A leucine, set on a helix between another leucine and a tyrosine, marked the binding site on the target, a protein-serine/threonine phosphatase from Chloriridovirus. Its partner was a 65-residue helical minibinder. All structures and binding outcomes described here were computed, not measured.

Target sequence: MYNIDSVCVVDGSKELGEIFISDGKCALDKNLLKDLKITHVINAAAGEIQTGPRYYQDLGLKYLGITAVDSPNTNFLLYFDRIADFIHSCLIDRGKILVHCAMGISRSATCVIAYLIKYCNMDTTEAIKFLQQKRSIINPNNGFVSQLQKYHSLQPQFKNFSHIKK

Starting binder: SEELMAEYMEILIAEIEESDDDEEFEELMDEIIEELEDEVDDEDLFLFVRPIYEEKKAYRERRRQ

Computed backbone of the complex, before any changes:
């Protein structure tokens, strides 16, 4: 009955860690995070959902909080490199990262899509479709879609998913 | 202005080595971004942040050894 879905990430045939996408209610449930063995958290709604390093202090998680409003006018683009690299650093260590916002629909999805663009050689449309297969309610707002498209255009031309960036 | 952004970039790059607490660095970064948001378009702000972040990442890798 939890509003949470997961994606296993691979590099070629090698499985890396796992990405979980959820609402804020799941993120606040520390026993759920313990059971899933979560090692990292992104809170894409830090001004709205009150998680954080102090909240998770007894779990020893690595945490990234971003105060983002689910509005087309929010400048989310400037955080995408940090978000993507935080996710990647977790996955190459075979960790488990929870990416959440309030509803698990727009802001958290945008975070995961930024990772897919930077490290998995996907364009924005491919990444959205891929995530919707795992979590059907994924629907970043139109401003975030535009910013993800810009982010894709700003990537180096050499996108080699089979070559993990050191 | 471009000169102000260059000065902030130098400050932030120097702070990478001085700050052991990533949260304190991120708070400083967010304060500077907030000051620049109304004066600099979104793409230029992204291009300001990216090299600072890349230098922070490189510094952390060298320290890890």
């Amino acid at each position: 009955m939890y509003n949470i879905d997961s994606v296993c990430v691979v590099d070629g045939s090698k499985e890396l860690g796992e990405i979980f996408i959820s609402d804020g209610k799941c993120a606040l449930d520390k026993n759920l995070l313990k059971d899933l063995k979560i090692t990292h958290v992104i809170n894409a709604a830090a001004g709205e959902i009150q998680t954080g390093p102090r909240y998770y202090q007894d779990l020893g998680l690595k945490y990234l909080g971003i105060t983002a409003v689910d509005s087309p006018n929010t400048n989310f683009l400037l955080y995408f490199d940090r978000i993507a690299d935080f996710i990647h650093s977790c996955l190459i260590d075979r960790g488990k990262i929870l990416v959440h916002c309030a509803m698990g629909i727009s802001r958290s999805a945008t975070c995961v899509i930024a990772y897919l663009i930077k490290y998995c050689n996907m364009d924005t449309t491919e990444a959205i479709k891929f995530l919707q297969q795992k979590r059907s309610i994924i629907n970043p707002n139109n401003g975030f879609v535009s910013q993800l498209q810009k982010y894709h255009s700003l990537q180096p031309q050499f996108k080699n998913f089979s070559h993990i960036k050191k | 202005s471009e000169e102000l952004m260059a000065e902030y970039m130098e400050i932030l790059i120097a702070e990478i080595e001085e700050s052991d607490d990533d949260e304190e660095f991120e708070e400083l970064m967010d304060e500077i971004i907030e000051e620049l948001e109304d004066e600099v378009d979104d793409e230029d702000l992204f291009l300001f942040v990216r090299p600072i972040y890349e230098e922070k990442k490189a510094y952390r890798e060298r320290r890890r050894q």

That leucine, target Leu78, lay against binder Ile33 from helix 2 and Leu45 and Phe46 from helix 3. Nearby, binder Glu26, Glu43, Arg50 and Lys57 formed salt bridges with target Arg82, Lys150, Asp81 and Asp85, respectively. Each trial mutated the best binder so far, called the parent sequence, and was compared with it.

## Trial 1

Phe46Leu with Glu61Trp was predicted to impair binding severely. Phe46 had nestled among target Leu77, Leu78, Tyr151 and Leu154, whereas Glu61 had no lasting contact. The variant could not be placed reliably on the target. Leucine may have covered this hydrophobic patch less well than the ring, although the mutations were not separated.

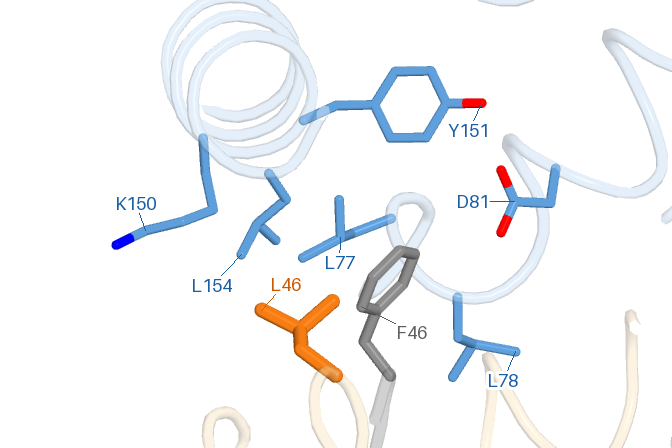
Phe46Leu is overlaid on the parent pose near Leu77, Leu78, Tyr151 and Leu154, with the old side chain gray, the new orange and target residues blue. The close-ups each come from a single predicted structure, whose polar contacts are dashed; a bond that most other predictions lack is treated as absent in the text.

## Trial 2

Ala14Asp and Glu43Ile together were expected to reduce affinity. Ala14, in helix 1, had no stable partner on the target, while isoleucine could not maintain Glu43's salt bridge to target Lys150. No dependable binding arrangement emerged to show which change mattered.

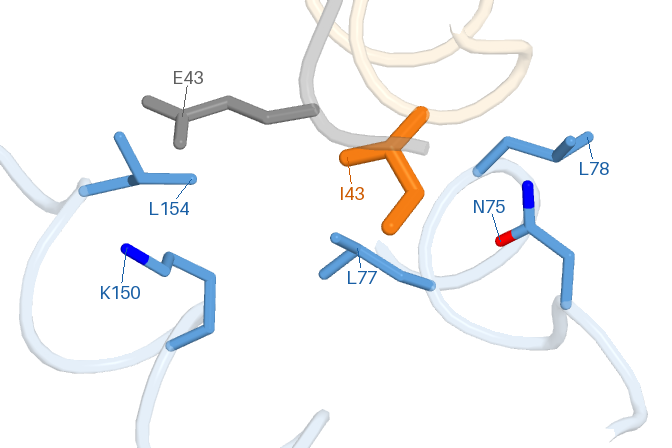
Glu43Ile is overlaid on the parent pose near target Lys150 and Leu154.

## Trial 3

With Ile33Trp, Phe46Leu, Lys57Arg and Glu61Trp, the modelled interface deteriorated sharply. The binder's position became uncertain. Two side chains bordering target Leu78 had changed size, which plausibly spoiled their fit, but the partner of target Asp85 had changed too.

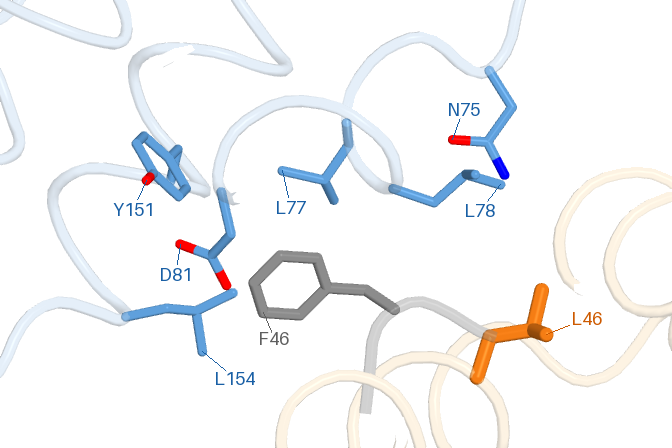
Phe46Leu is superimposed on the parent pose beside target Leu77, Leu78 and Tyr151.

## Trial 4

Ile33Glu, Asp42Asn, Glu54Phe and Glu61Tyr were predicted to impair binding greatly, leaving no trustworthy complex. Removing Glu54 should have eased repulsion from target Asp81 and Asp85. Any benefit may have been outweighed by placing a charge against target Leu78 or altering Asp42's hydrogen bond to target Asn75.

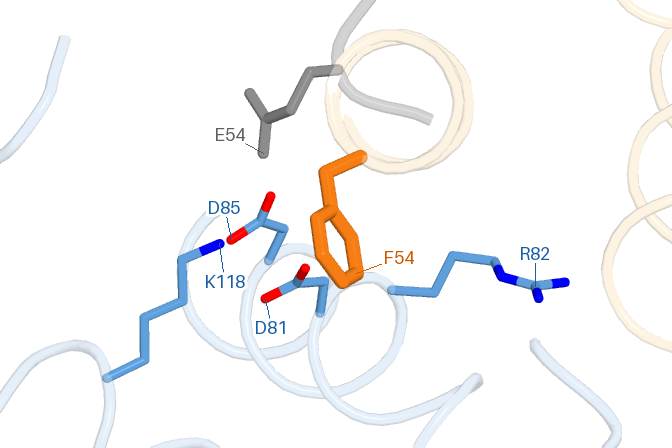
Glu54Phe is overlaid on the parent pose near target Asp81 and Asp85.

## Trial 5

Ala14Asp, Glu37Gln, Asp42Leu and Glu43Ile were expected to enhance affinity greatly, and this variant became the parent sequence. In helix 3, Asp42 had touched only target Asn75. Leu42 gave up that hydrogen bond but packed against target Asn75, Leu77, Leu78 and Gln147. Ile43 rested on target Lys150, Gln37 grazed Asn75, and Asp14 made no lasting contact.

Trial 2 already contained Ala14Asp and Glu43Ile, so the reversal required one or both of the other mutations. Leu42 was the likelier cause, since it brought a nonpolar side chain to the target's paired leucines.

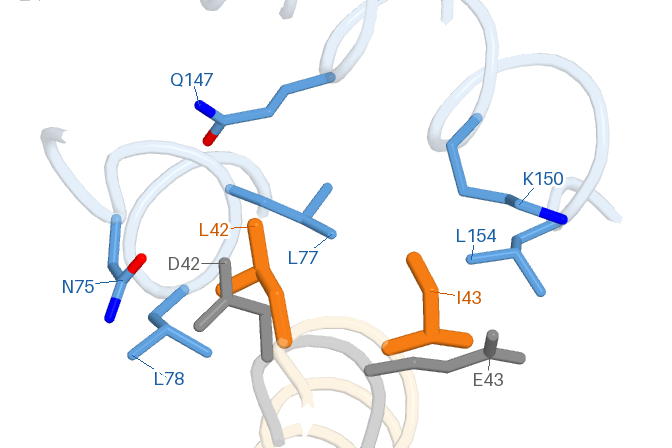
Asp42Leu and Glu43Ile appear with target Asn75, Leu77, Leu78, Gln147 and Lys150.

## Trial 6

After Leu47Tyr and Glu54His, the modelled interface deteriorated. Tyr47, like leucine, only brushed target Leu154. His54 relieved the acidic repulsion but scarcely reached target Asp81. The cost may have arisen elsewhere, as Phe46 lost contact with target Tyr151 and Arg50 lost its hydrogen bond to the Leu154 backbone.

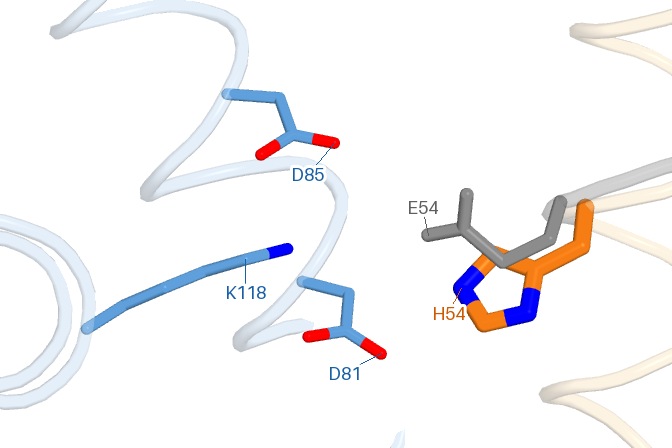
Glu54His is shown beside target Asp81, Asp85 and Lys118.

## Trial 7

Leu42Val alone was predicted to impair binding severely, and the binder no longer docked convincingly. Valine is shorter, branches closer to the backbone and favors helices less. It probably could not span target Asn75, Leu77, Leu78 and Gln147 as leucine had, suggesting that hydrophobicity alone was insufficient.

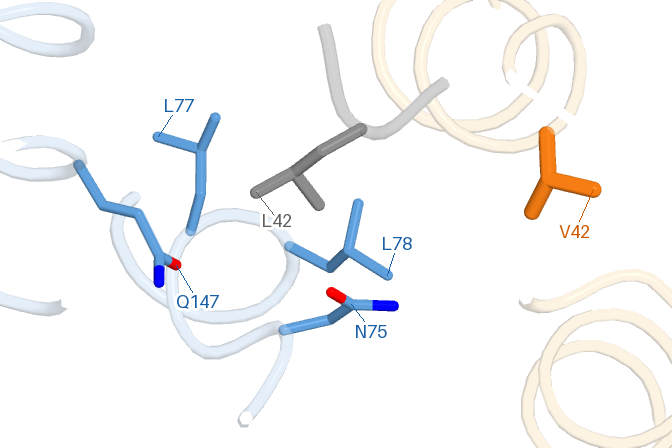
Leu42Val is overlaid on the parent pose among target Asn75, Leu77, Leu78 and Gln147.

## Trial 8

Ile43Met, Phe46Gly, Leu47Val and Arg50Ile were expected to reduce affinity. The binder shifted, with Met43 meeting target Ser146, Gln147 and Lys150, and Ile50 meeting Leu77, Asp81 and Tyr151. Gly46 and Val47 made only glancing contacts, and Leu42 left the target's paired leucines. The new packing apparently could not replace the lost ring and Arg50's polar bonds.

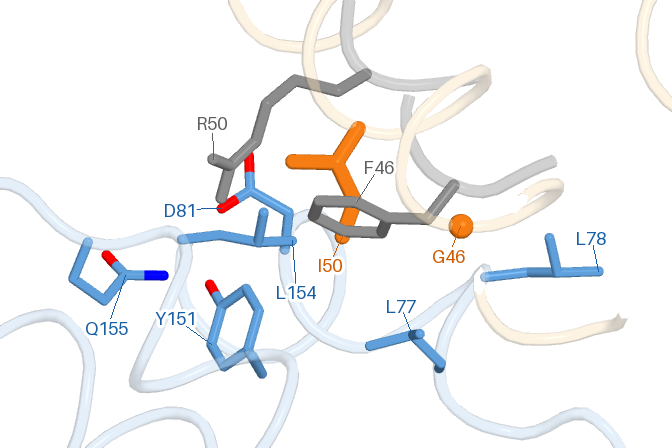
Arg50Ile and Phe46Gly appear with target Leu77, Leu78, Asp81 and Tyr151.

## Trial 9

Lys57Arg was predicted to impair binding. The salt bridge to target Asp85 survived, but Arg50 came near the similarly charged target Lys118, and binder Tyr53 exchanged packing against Asp81 for a hydrogen bond to Arg82. The bulkier cation may have disturbed its helix 3 neighbors.

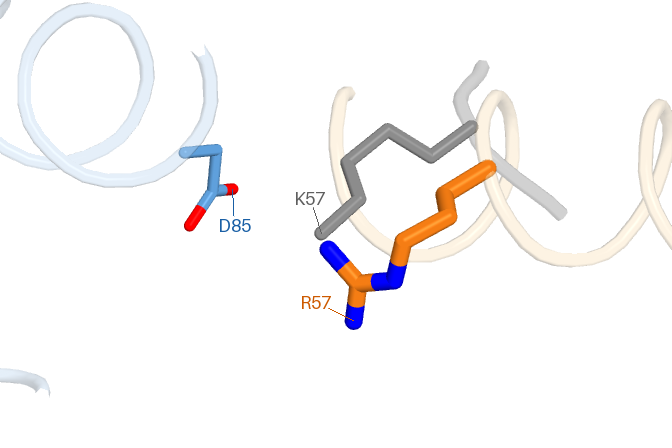
Lys57Arg is shown with target Asp85.

## Trial 10

With Glu26Asn, Ile32Val, Leu42Pro and Phe46His, the modelled interface deteriorated drastically, and no reliable placement remained. Proline can disrupt a helix, and histidine is more polar than phenylalanine. Either could have undermined the packing around target Leu77.

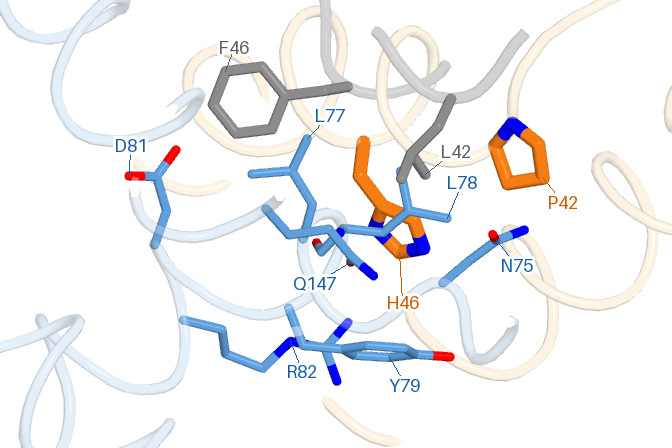
Phe46His and Leu42Pro are overlaid on the parent pose near target Asn75, Leu77 and Leu78.

## Trial 11

Glu26Asn by itself was expected to enhance affinity and was carried forward. Asn26, in helix 2, lay against target Arg82, while binder Asp30 took over the salt bridge. Phe46 also gained packing with target Leu78, and Tyr53 with Asp85. Changing the arginine's acidic partner may have let the helices settle more snugly.

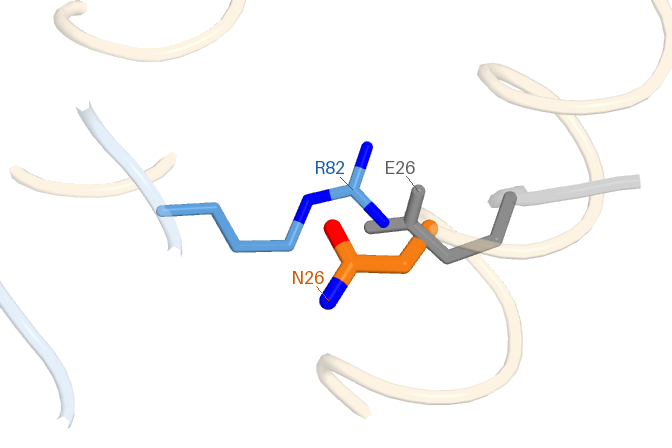
Glu26Asn is shown beside target Arg82.

## Trial 12

Asp30Glu, Leu42Tyr, Ile43Tyr and Arg50Trp were predicted to impair binding greatly. The complex was too uncertain to interpret. Large rings may have crowded target Leu77 and Lys150, and tryptophan could not reproduce Arg50's salt bridge to target Asp81.

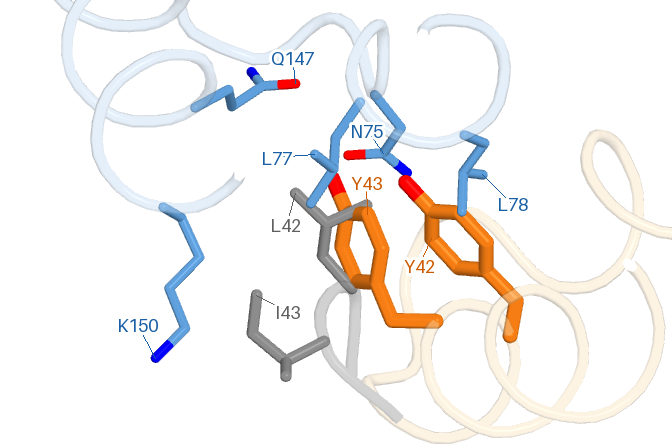
Leu42Tyr and Ile43Tyr are superimposed on the parent pose near target Leu77, Gln147 and Lys150.

## Trial 13

Glu7Lys, Leu45Phe, Tyr53Leu and Arg60Lys were expected to reduce affinity. Leu53 retained contact with target Arg82 but lost tyrosine's contacts with Asp81 and Asp85, including a hydrogen bond. Phe45 still met target Leu78, and positions 7 and 60 stayed off the interface. Helix 2 gained contacts while Leu42 and Phe46 lost some, leaving no clear single cause.

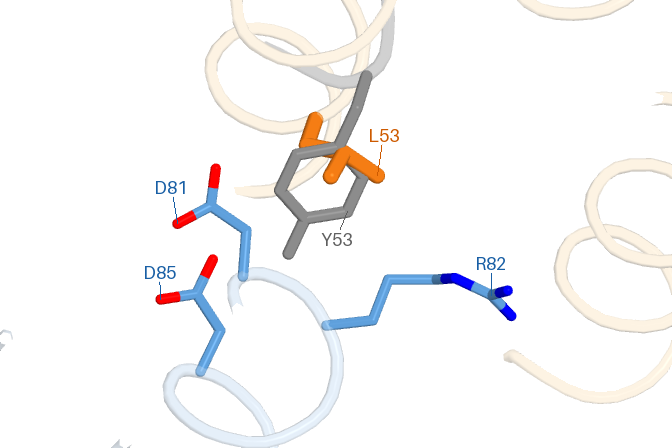
Tyr53Leu appears with target Asp81, Arg82 and Asp85.

## Trial 14

Following Ile33Lys, Leu42Phe, Arg50Met and Lys57Glu, the modelled interface deteriorated severely, with no credible docking. The cations paired with target Asp81 and Asp85 were gone, a charge replaced a nonpolar neighbor of target Leu78, and position 42 grew bulkier. Any of these could have contributed.

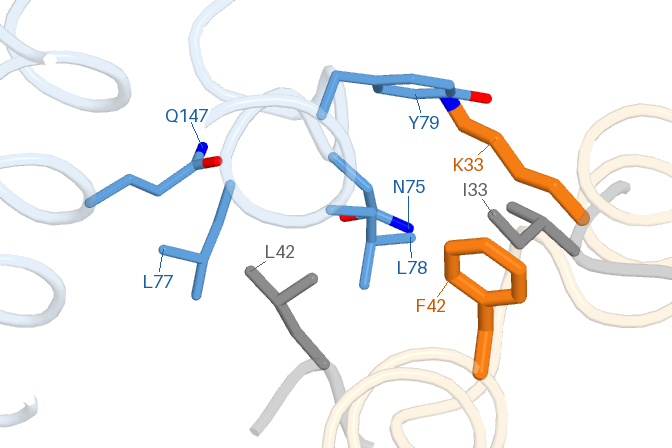
Leu42Phe and Ile33Lys are overlaid on the parent pose near target Asn75, Leu78 and Tyr79.

## Trial 15

Ile43Val, Phe46Gly, Tyr53Leu and Lys57Arg were expected to reduce affinity sharply. The binding geometry was unresolved. Stripping the Phe46 ring from the target's hydrophobic patch was a plausible cause, though Lys57Arg had also been unfavorable alone.

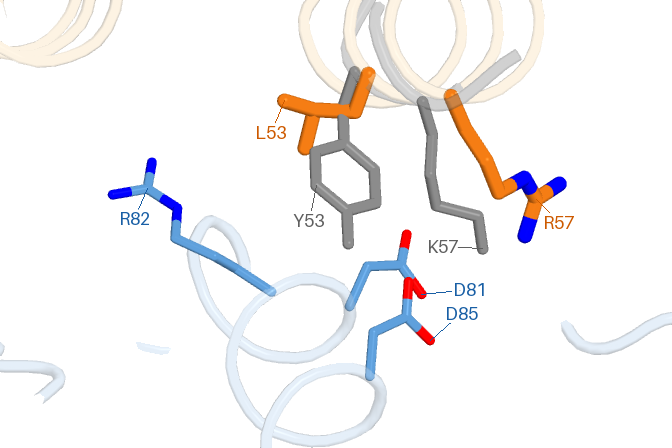
Tyr53Leu and Lys57Arg are overlaid on the parent pose beside target Asp81, Arg82 and Asp85.

## Trial 16

Met29Asp, Asp30Trp, Gln37Thr and Arg50Phe were predicted to impair binding severely and yielded no dependable complex. In the parent sequence, Asp30 and Arg50 had formed salt bridges with target Arg82 and Asp81, and Gln37 had hydrogen-bonded to target Asn75. Aromatic rings probably made poor substitutes for those charges.

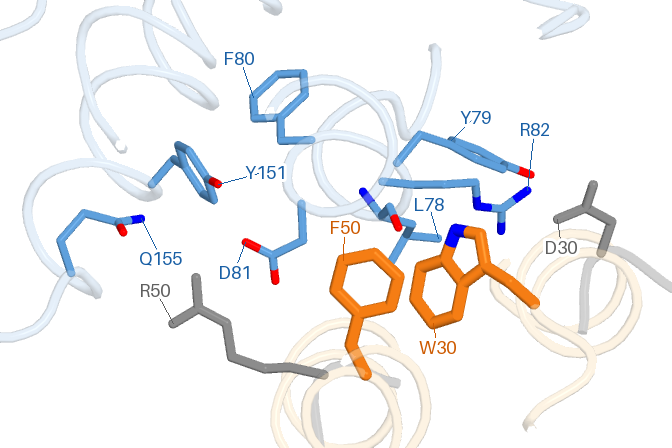
Arg50Phe and Asp30Trp are superimposed on the parent pose near target Asp81, Arg82 and Tyr151.

## Trial 17

Glu7Lys, Ile32Val, Val49Ile and Tyr53Leu were predicted to improve binding, and all entered the parent sequence. Val49 had only skimmed target Leu78, whereas the longer Ile49 packed against it. Lys7 and Val32 made no lasting contact, and the remaining contact changes matched trial 13, which shared Glu7Lys and Tyr53Leu. Ile49 was therefore a plausible source of the gain, although the two variants also differed at positions 32, 45 and 60.

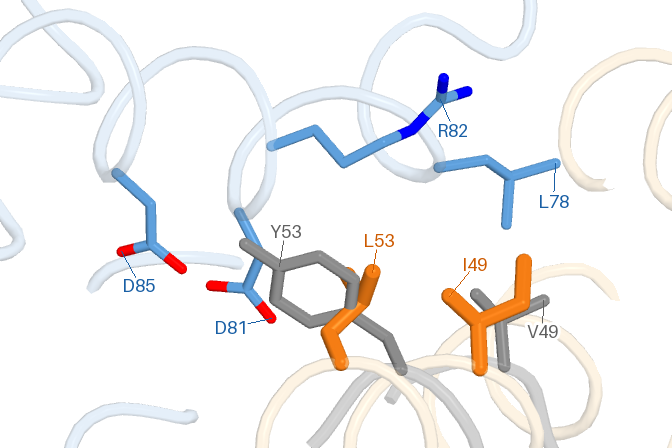
Tyr53Leu and Val49Ile appear with target Leu78, Asp81, Arg82 and Asp85.

## Trial 18

Ile43Glu was expected to leave affinity essentially unchanged and was not retained. A salt bridge to target Lys150 replaced packing against it. Lysine offers both a hydrocarbon stem and a charged tip, and in this background either seemed to serve.

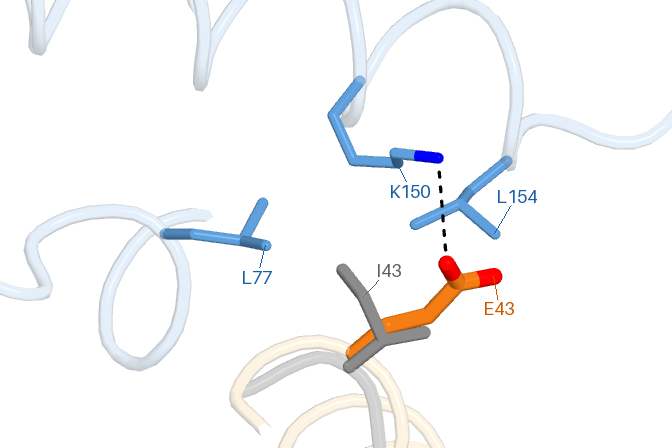
Ile43Glu is shown with target Leu77, Lys150 and Leu154.

## Trial 19

Glu55Phe and Lys56Arg were predicted to improve binding, and both were kept. Neither helix 3 position made a persistent contact with the target before or after, so the contacts did not explain the gain.

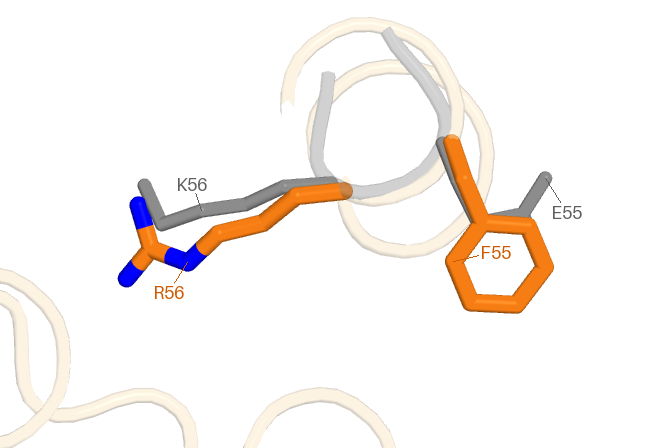
Glu55Phe and Lys56Arg are shown with no target residue close enough to draw.

## The resulting design

The variant from trial 19 was the best overall, with a confidently modelled interface and predicted binding far better than at the start. It carried Glu7Lys, Ala14Asp, Glu26Asn, Ile32Val, Glu37Gln, Asp42Leu, Glu43Ile, Val49Ile, Tyr53Leu, Glu55Phe and Lys56Arg.

Final binder: SEELMAKYMEILIDEIEESDDDEEFNELMDEVIEELQDEVDLIDLFLFIRPILEFRKAYRERRRQ

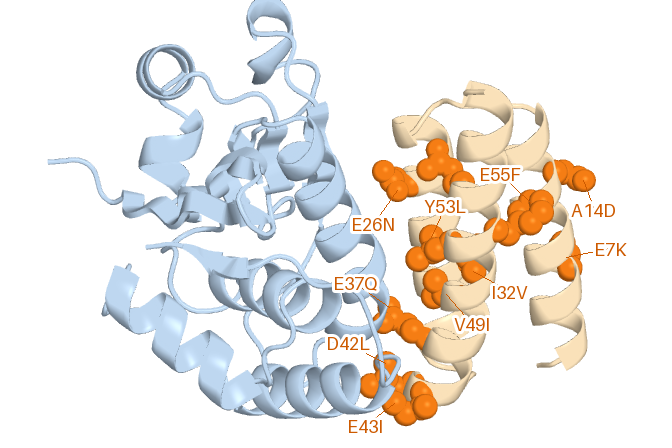
The final complex shows the target in pale blue and the binder in pale orange, with side chains that differ from the start as orange spheres.

The predictions favored a hydrophobic center, with binder Ile33, Leu42, Leu45 and Ile49 around target Leu78, and Phe46 against target Leu77, Tyr151 and Leu154. At its edge they favored complementary polar groups: binder Asn26 and Asp30 for Arg82, Gln37 for Asn75, Arg50 for Asp81 and Lys57 for Asp85. Binder Met29 and Leu53 added packing against Arg82, and position 43 accepted isoleucine or glutamate.

Single mutations argued against valine at position 42 and arginine at 57. Combined mutations argued, less conclusively, against proline or aromatic rings at 42, a charge at 33, and replacing Phe46 or Arg50.